# Side-chain replacements in a minibinder against a RuvC-like resolvase

The starting design is a helical minibinder of 93 residues, modelled against a RuvC-like resolvase. All structures and binding changes here come from a structure prediction model's assessment of each variant, not from measurement.

Target sequence: MKIDCIIGIDPGASGGIAIWRPNHVLKVVKMPKDLKALKEFLEYYKEVCEPIVFIEKLNVRPDDVSVSGGAANMGKLYRIQKMLQNFEQLKATIEFLEIPFILVNPMKWQSELKLRIKIKGKKEEKAERKNRYKSIAGQLYPDVKPTLWSCDATLIMHFGRYIIQNNQNWVLENLPRQMHNRLF

Starting binder sequence: GFSMEELVEFLEKLANAAKSFKGTIKEQFDLLLKIASEEKKLSESQKYIVLLFILMYMADDEGVDPEEIFEWIKIAAKKVGVDEEKLRRMFFN

The predicted pose of the binder on its target:
């Protein structure tokens, strides 16, 4: 396989990017602050390796639409519009750079890695699940200290490693045909 | 169909209803579906956006496991009047 760099992206404002390469220490960074920084970041990896990107599909969440104070409607609408704009800019930048990428549902990467657990008689709170995911990411990548902000990107990247190794047909089915020659 | 602003306001209504609800997770789900099914201004595409919002809330914030959500997709599609298979594909694929 020509791919030798696997990038996982959690695109939320408090998300991050995880970059795995053979024989390199896993790198985890916060989302770049602006479009120029994002473009330069991705150009670097395109120059030094053959990357594929796995991006979590955008979800509007209750916290994104929650009311907080008197200006909440204008602030909330602005945040949603900015979130959608940032996501489209991310996709457009990767497309312009001709880097293969796959959008991944949260349920897809969580279930493929068997991260969802059934707690008999008790609901696992979101914070508890997030801490458990942080612990799992640390076990998988012990040379990098996991954080709550970086663990999803790390696990999305790990999903990318898993699925490329175990189901290449799924990878091809989720890429445009013009990108297939970049993989093999 | 809603404008973008109206759709965001409707999603906020759902989020507030979910956060303030006192009862079982299944009762919460039924409440959110009722609110969605009663909203006449939703376009076909907006019904999918709203149902995905509800289902993701149940999976992510309330921790409902994938097998149970799989069954709830059938209930949601019937209640709001959308294609079950399309909704399932959008949520799981």
């Amino acid at each position: 396989m020509k791919i030798d760099c696997i990038i996982g992206i959690d695109p939320g404002a408090s998300g991050g990017i995880a970059i795995w390469r053979p024989n390199h220490v896993l790198k985890v960074v916060k989302m770049p602050k602006d479009l120029k920084a994002l473009k330069e970041f991705l150009e670097y990896y395109k120059e030094v390796c053959e990357p594929i990107v796995f991006i979590e599909k955008l979800n509007v969440r209750p916290d994104d639409v929650s009311v907080s104070g008197g200006a909440a409607n204008m602030g909330k609408l602005y945040r949603i519009q900015k979130m959608l704009q940032n996501f489209e800019q991310l996709k457009a930048t990767i497309e312009f750079l001709e880097i293969p990428f796959i959008l991944v549902n949260p349920m897809k990467w969580q279930s493929e890695l068997k991260l969802r657990i059934k707690i008999k008689g008790k609901k696992e709170e979101k914070a508890e699940r997030k801490n458990r995911y942080k612990s799992i990411a640390g076990q998988l990548y012990p040379d990098v200290k996991p954080t709550l902000w970086s663990c999803d990107a790390t696990l999305i990247m790990h999903f990318g490693r898993y699925i490329i190794q175990n189901n290449q047909n799924w990878v091809l089915e989720n890429l445009p045909r013009q990108m297939h020659n970049r993989l093999f | 169909g809603f404008s973008m602003e109206e759709l965001v306001e409707f999603l906020e209504k759902l989020a507030n209803a979910a956060k303030s609800f006192k009862g079982t997770i299944k009762e919460q789900f039924d409440l959110l579906l009722k609110i969605a099914s009663e909203e006449k201004k939703l376009s076909e595409s907006q019904k999918y956006i709203v149902l995905l919002f509800i289902l993701m809330y149940m999976a992510d914030d309330e921790g409902v496991d994938p097998e149970e959500i799989f069954e709830w997709i059938k209930i949601a599609a019937k209640k709001v009047g959308v294609d079950e298979e399309k909704l399932r594909r959008m949520f799981f694929n």

Binder helix 1 lays E5, V8, L11 and A15 against target L77, I80, V60 and P62, respectively, while E12 forms a salt bridge with target K76. On helix 3, binder F53 covers target V60, R61, P62 and V65, and the acidic run D60, D61 and E62 meets target R61, K123, K126 and R129. Binder P66, F91 and F92 gather around target M107. All replacements are in the binder.

## Trial 1: E12A/F53I

E12A/F53I is predicted to bind far worse than the starting design. The variant has no reliable placement, so its contacts are unknown. Alanine cannot keep the salt bridge to target K76, and isoleucine lacks the broad ring that covers target V60, R61, P62 and V65. Either loss could be responsible, and the starting design remains the current lead.

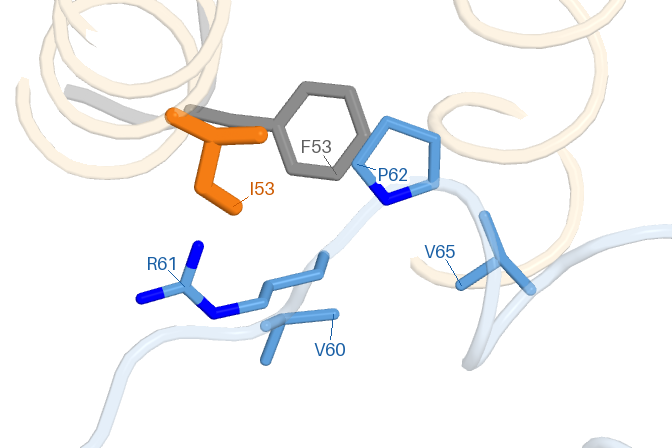
F53I, with the variant laid onto the earlier pose, shows the old side chain in gray, the new one in orange and target V60, R61, P62 and V65 in blue. These views use one predicted model apiece and draw its polar contacts as dashes; the text counts only contacts that most of the models share.

## Trial 2: E67D/M90R

E67D/M90R is predicted to boost binding. On helix 5, M90 only grazes target N105, whereas R90 makes a hydrogen bond to it involving the backbone. Position 67, on helix 4, has no lasting target contact with either side chain. Elsewhere, binder M4 and D65 gain packing against target L77 and K118, so a subtle resettling may contribute. The variant becomes the current lead.

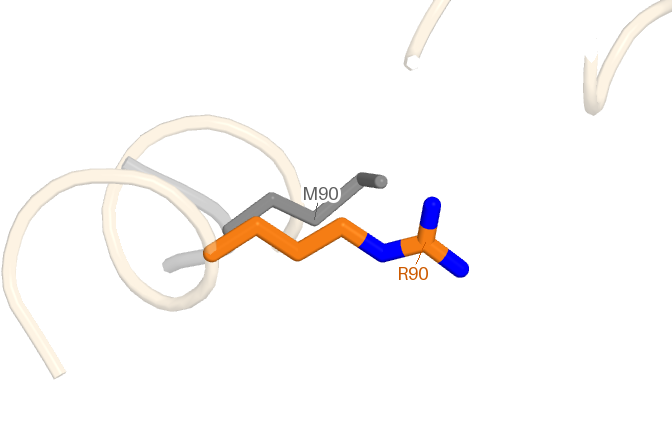
M90R is shown with no target residue near enough to be drawn.

## Trial 3: E9D/F91I

E9D/F91I is predicted to be strongly advantageous. On helix 1, E9 has no consistent partner, but the shorter D9 forms a salt bridge with target K76. On helix 5, I91 keeps the nonpolar contact with target M107, though F91's backbone hydrogen bond to target N105 is lost. Binder D60 and D61 also gain contacts with target R61, and binder P66 with target S111. Better charge pairing is a plausible cause, but neither replacement is tested alone. Both are carried forward.

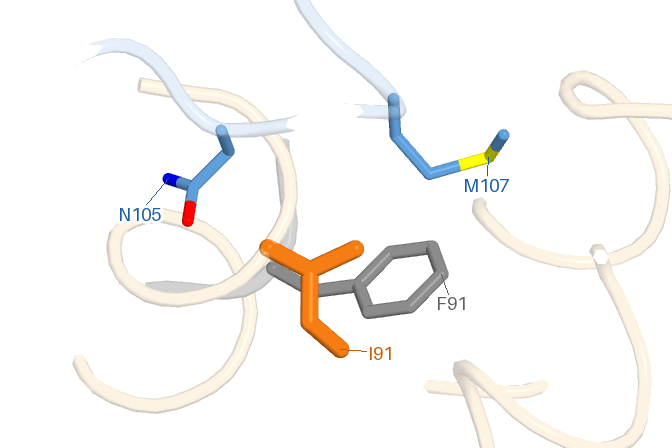
F91I is shown beside target N105 and M107.

## Trial 4: E12Q/K19Q

E12Q/K19Q is predicted to diminish binding sharply, and is set aside. No dependable complex emerges. In the current lead, E12 rests against target V65 and pairs with target K76, while K19, further along helix 1, has no persistent contact. Glutamine preserves glutamate's size but removes its charge, making the loss of that salt bridge the likelier explanation.

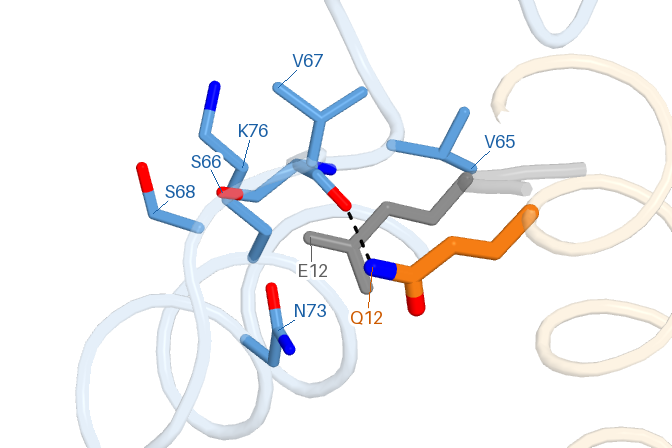
E12Q is shown among target V65, S66, V67, S68, N73 and K76.

## Trial 5: R90M/N93Q

With R90M/N93Q, the design is predicted to bind better. The restored methionine keeps the backbone hydrogen bond to target N105, which therefore does not require arginine. At the binder's C terminus, N93 hydrogen-bonds to target N105, W170 and N174, whereas Q93 only brushes these residues and target K108. The contacts do not explain the gain. This variant is now the current lead.

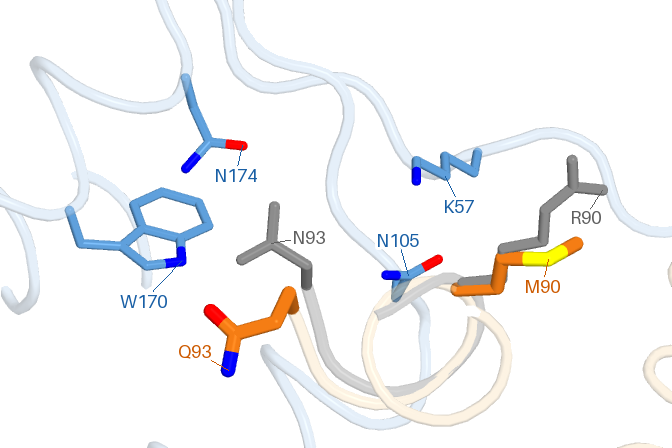
R90M/N93Q is shown with target K57, N105, W170 and N174.

## Trial 6: L52N/M90S

L52N/M90S is predicted to be advantageous. On helix 3, L52 has a marginal contact with target N59, and N52 has no regular partner. S90 retains the backbone hydrogen bond to target N105, as arginine and methionine do. Both replacements make the binder more polar, but no new contact accounts for the result. Both pass into the current lead.

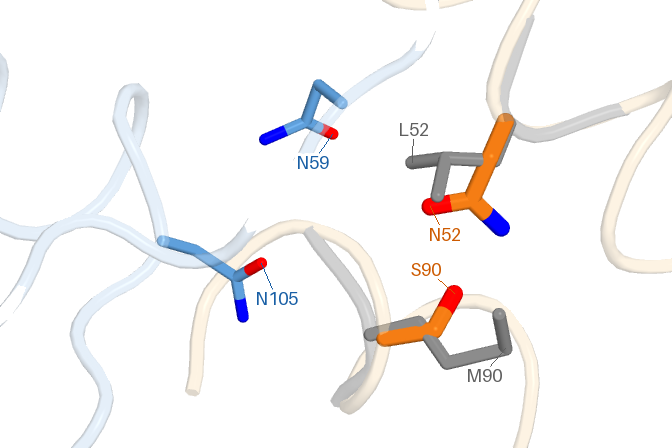
L52N/M90S is shown with target N59 and N105.

## Trial 7: K19R/G63K

K19R/G63K is predicted to be severely damaging. R19, like K19, only skims the target. In the loop after helix 3, G63 lies lightly against target R116 and R129, while K63 holds no contact. Despite some gains elsewhere, binder V8, A15 and M56 lose contacts with target V65, P62 and R61, respectively. Lysine may be repelled by the arginines, or the loop may need glycine's flexibility. Neither replacement is kept.

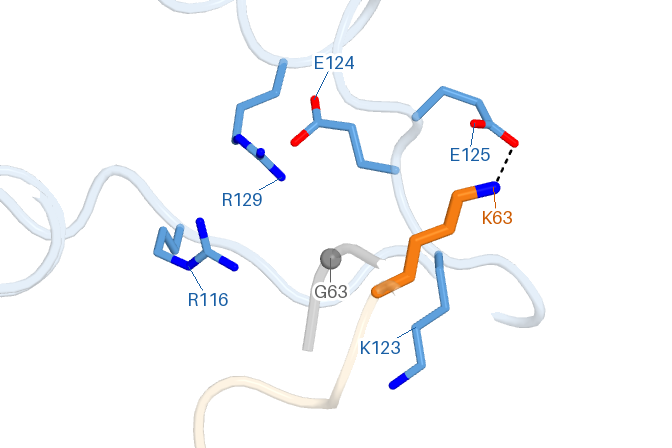
G63K is shown near target R116, K123, E124, E125 and R129.

## Trial 8: L11P/F92Y

The L11P/F92Y variant is predicted to bind much worse, and is dropped. Its position on the target is uncertain. In the current lead, L11 sits against target V65 and F92 against target M107. Proline may disrupt helix 1 because it lacks a backbone amide hydrogen, while tyrosine brings a hydroxyl to a nonpolar contact. The two effects cannot be separated.

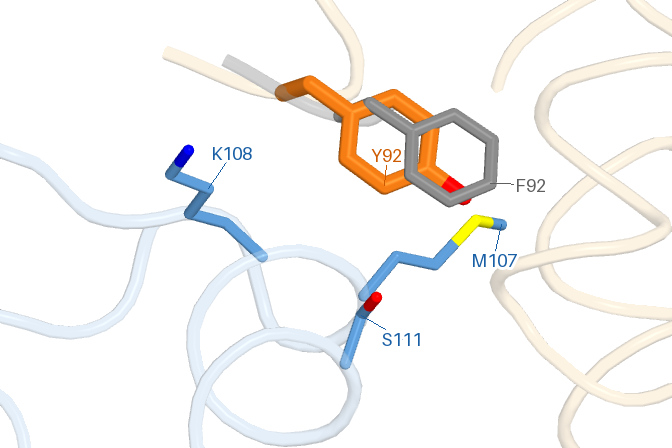
F92Y is shown beside target M107, K108 and S111.

## Trial 9: D60M/I91Y

D60M/I91Y is predicted to diminish binding greatly. The model finds no convincing arrangement for the complex. D60 forms salt bridges with target R61, K126 and R129, which neutral methionine cannot replace. Tyrosine may also fit less well than isoleucine against target M107. The current lead stands.

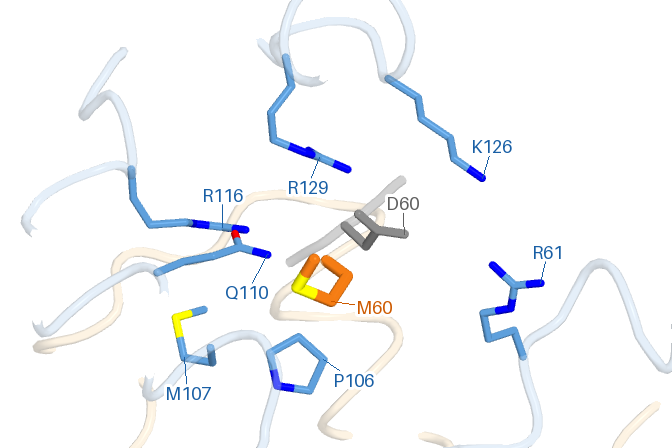
D60M is shown among target R61, P106, M107, Q110, R116, K126 and R129.

## Trial 10: A59E/D61V

A59E/D61V is predicted to be highly damaging. On helix 3, E59 stays against target M107 and exchanges alanine's backbone hydrogen bond to target R116 for a salt bridge. V61 contacts target P62 and K123 but gives up the salt bridges to target R61 and K126. Binder V8, L11 and E12 all lose their packing against target V65. The new charge pair apparently cannot offset these losses, and the variant is not retained.

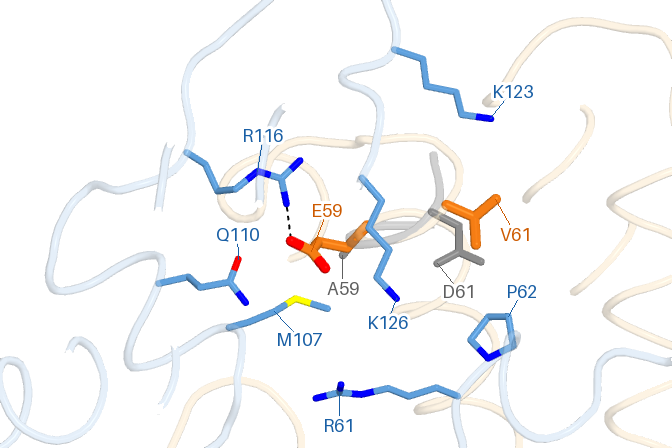
A59E/D61V is shown with target R61, P62, M107, Q110, R116, K123 and K126.

## Trial 11: F53W/P66V

With F53W/P66V, the design is predicted to bind far worse. Although larger than phenylalanine, W53 keeps only target V60 and P62, losing R61 and V65. On helix 4, V66 retains proline's contacts with target S111 and R116 but loses M107. Helix 1 also sheds some packing, suggesting that shape matters here as well as hydrophobicity. The current lead is unchanged.

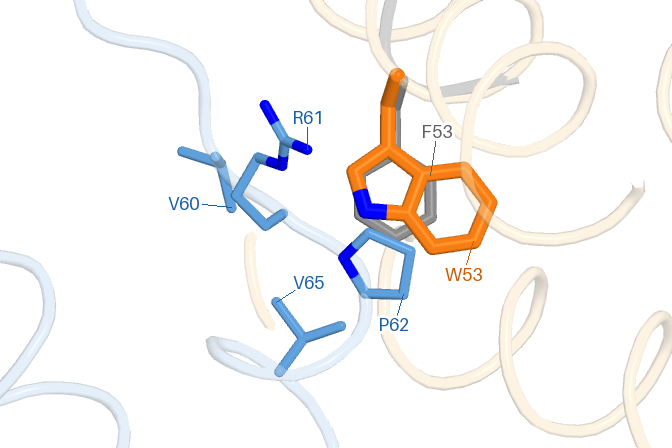
F53W is shown against target V60, R61, P62 and V65.

## Trial 12: E12D/E62Q

E12D/E62Q is predicted to be tolerated, leaving binding about the same. D12 packs less against target K76 but preserves the salt bridge and the contact with target V65. Q62 replaces a salt bridge to target K123 with a hydrogen bond. Together with trials 1 and 4, this suggests that charge matters more than length at position 12. With no clear gain, the current lead stays.

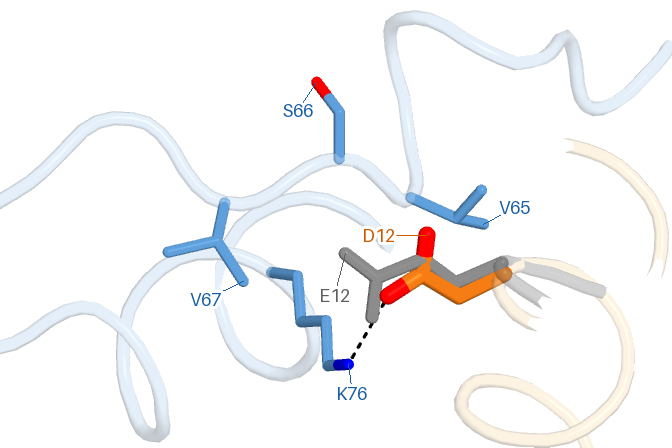
E12D is shown beside target V65, S66, V67 and K76.

## Trial 13: V8A/E62D

V8A/E62D is predicted to diminish binding severely, and is discarded. The variant cannot be placed with confidence. V8 nestles among target V65, K76 and I80, a space alanine would fill poorly, and D62 may be too short to reach target K123. Since trial 12 tolerates losing that salt bridge, V8A is the stronger suspect, though it is not isolated.

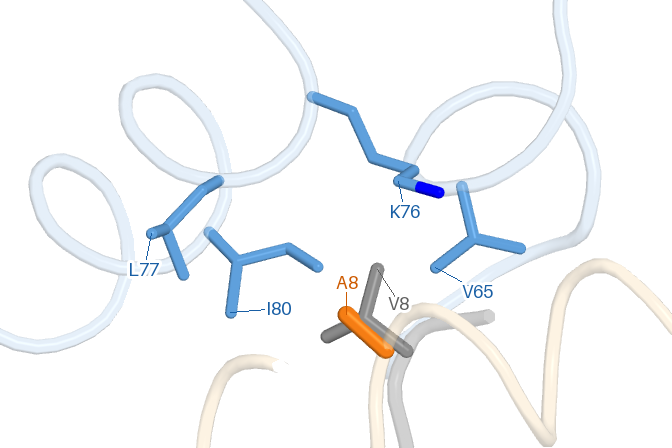
V8A is shown among target V65, K76, L77 and I80.

## Trial 14: A59D/D61E

The A59D/D61E variant is predicted to bind much worse. D59 trades the backbone hydrogen bond to target R116 for a salt bridge. E61 keeps its charge, yet loses the bridges to target R61 and K126 and only grazes target K123. As in trial 10, an acid at position 59 may displace this segment, or position 61 may need aspartate specifically. Neither replacement is adopted.

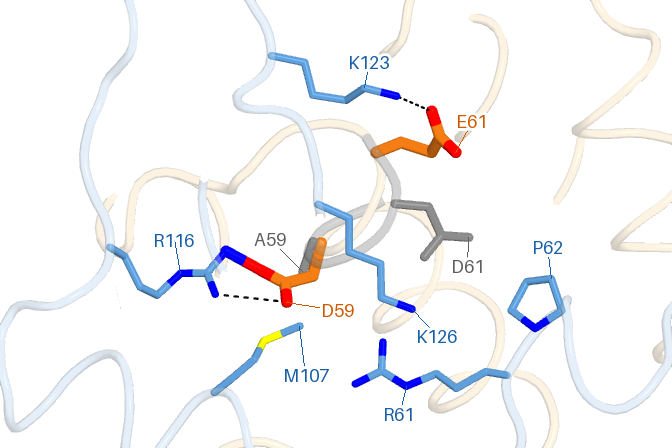
A59D/D61E is shown with target R61, P62, M107, R116, K123 and K126.

## Trial 15: E5D/V64R

E5D/V64R is predicted to be very damaging. The shorter D5 scarcely reaches target L77, against which E5 rests. R64 keeps the loop's backbone hydrogen bond to target R116 but brings a like charge near it. Binder V8 loses contact with target V65, and binder M56 and D60 lose contacts with target R61. Reduced packing and repulsion may both contribute. The current lead is retained.

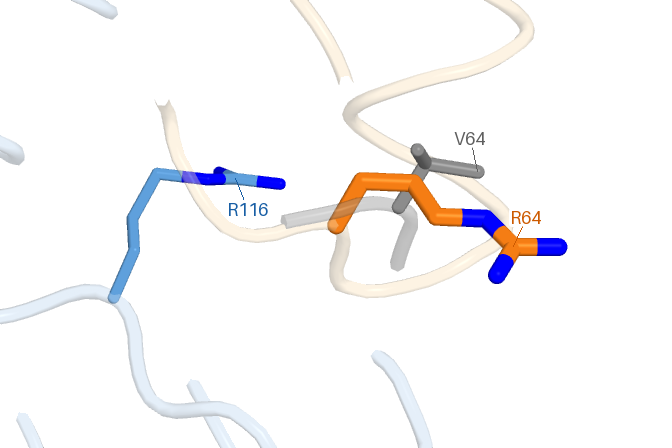
V64R is shown beside target R116.

## Trial 16: M4V/I91Y

M4V/I91Y is predicted to bind far worse, and is not kept. No trustworthy bound structure results. Valine may be too short to match M4's reach from helix 1 to target L77 and Q81. I91Y also appears in trial 9, casting suspicion on tyrosine beside target M107, although each time it accompanies another replacement.

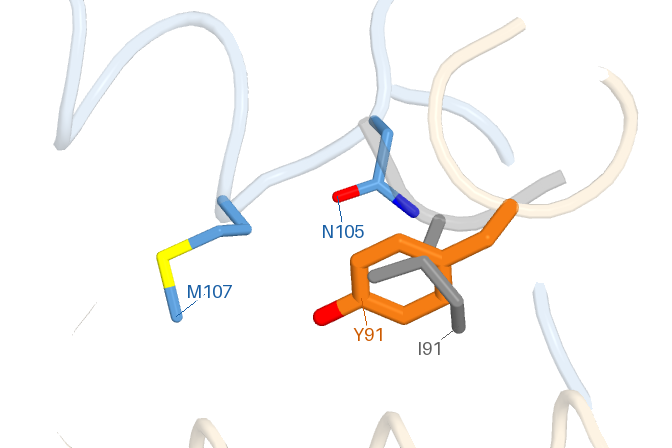
I91Y is shown beside target N105 and M107.

## The best design

The variant from trial 6 ranks best overall. It carries E9D/L52N/E67D/M90S/F91I/N93Q relative to the start and is predicted to bind far better, with a confidently modelled interface.

Final binder sequence: GFSMEELVDFLEKLANAAKSFKGTIKEQFDLLLKIASEEKKLSESQKYIVLNFILMYMADDEGVDPDEIFEWIKIAAKKVGVDEEKLRRSIFQ

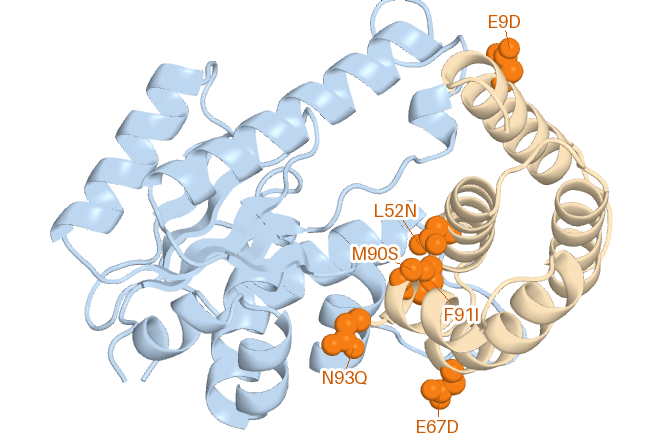
The final complex shows the target in pale blue and the binder in pale orange, with side chains that differ from the start as orange spheres.

## What this target wants from a binder

Because the replacements come in pairs, preferences at single positions are inferences. On helix 1, the predictions favor side chains large enough to pack at binder positions 4, 5, 8 and 11, facing target V65, L77, I80 and Q81. They also favor acids beside target K76: aspartate at position 9, and either aspartate or glutamate at 12.

On helix 3, they favor phenylalanine at 53, alanine at 59, and aspartates at 60 and 61 facing the basic cluster of target R61, K126 and R129. Binder position 62 accepts neutral glutamine. Around target M107, the preferred set is nonpolar binder P66, I91 and F92, while binder position 90 hydrogen-bonds to target N105 with quite different side chains.

The predictions argue against removing the charge at binder position 12 or 60, adding an acid at 59, or placing positive charge at 63 or 64. They also discourage proline within helix 1, smaller packing residues along it, tryptophan at 53 and tyrosine at 91 or 92.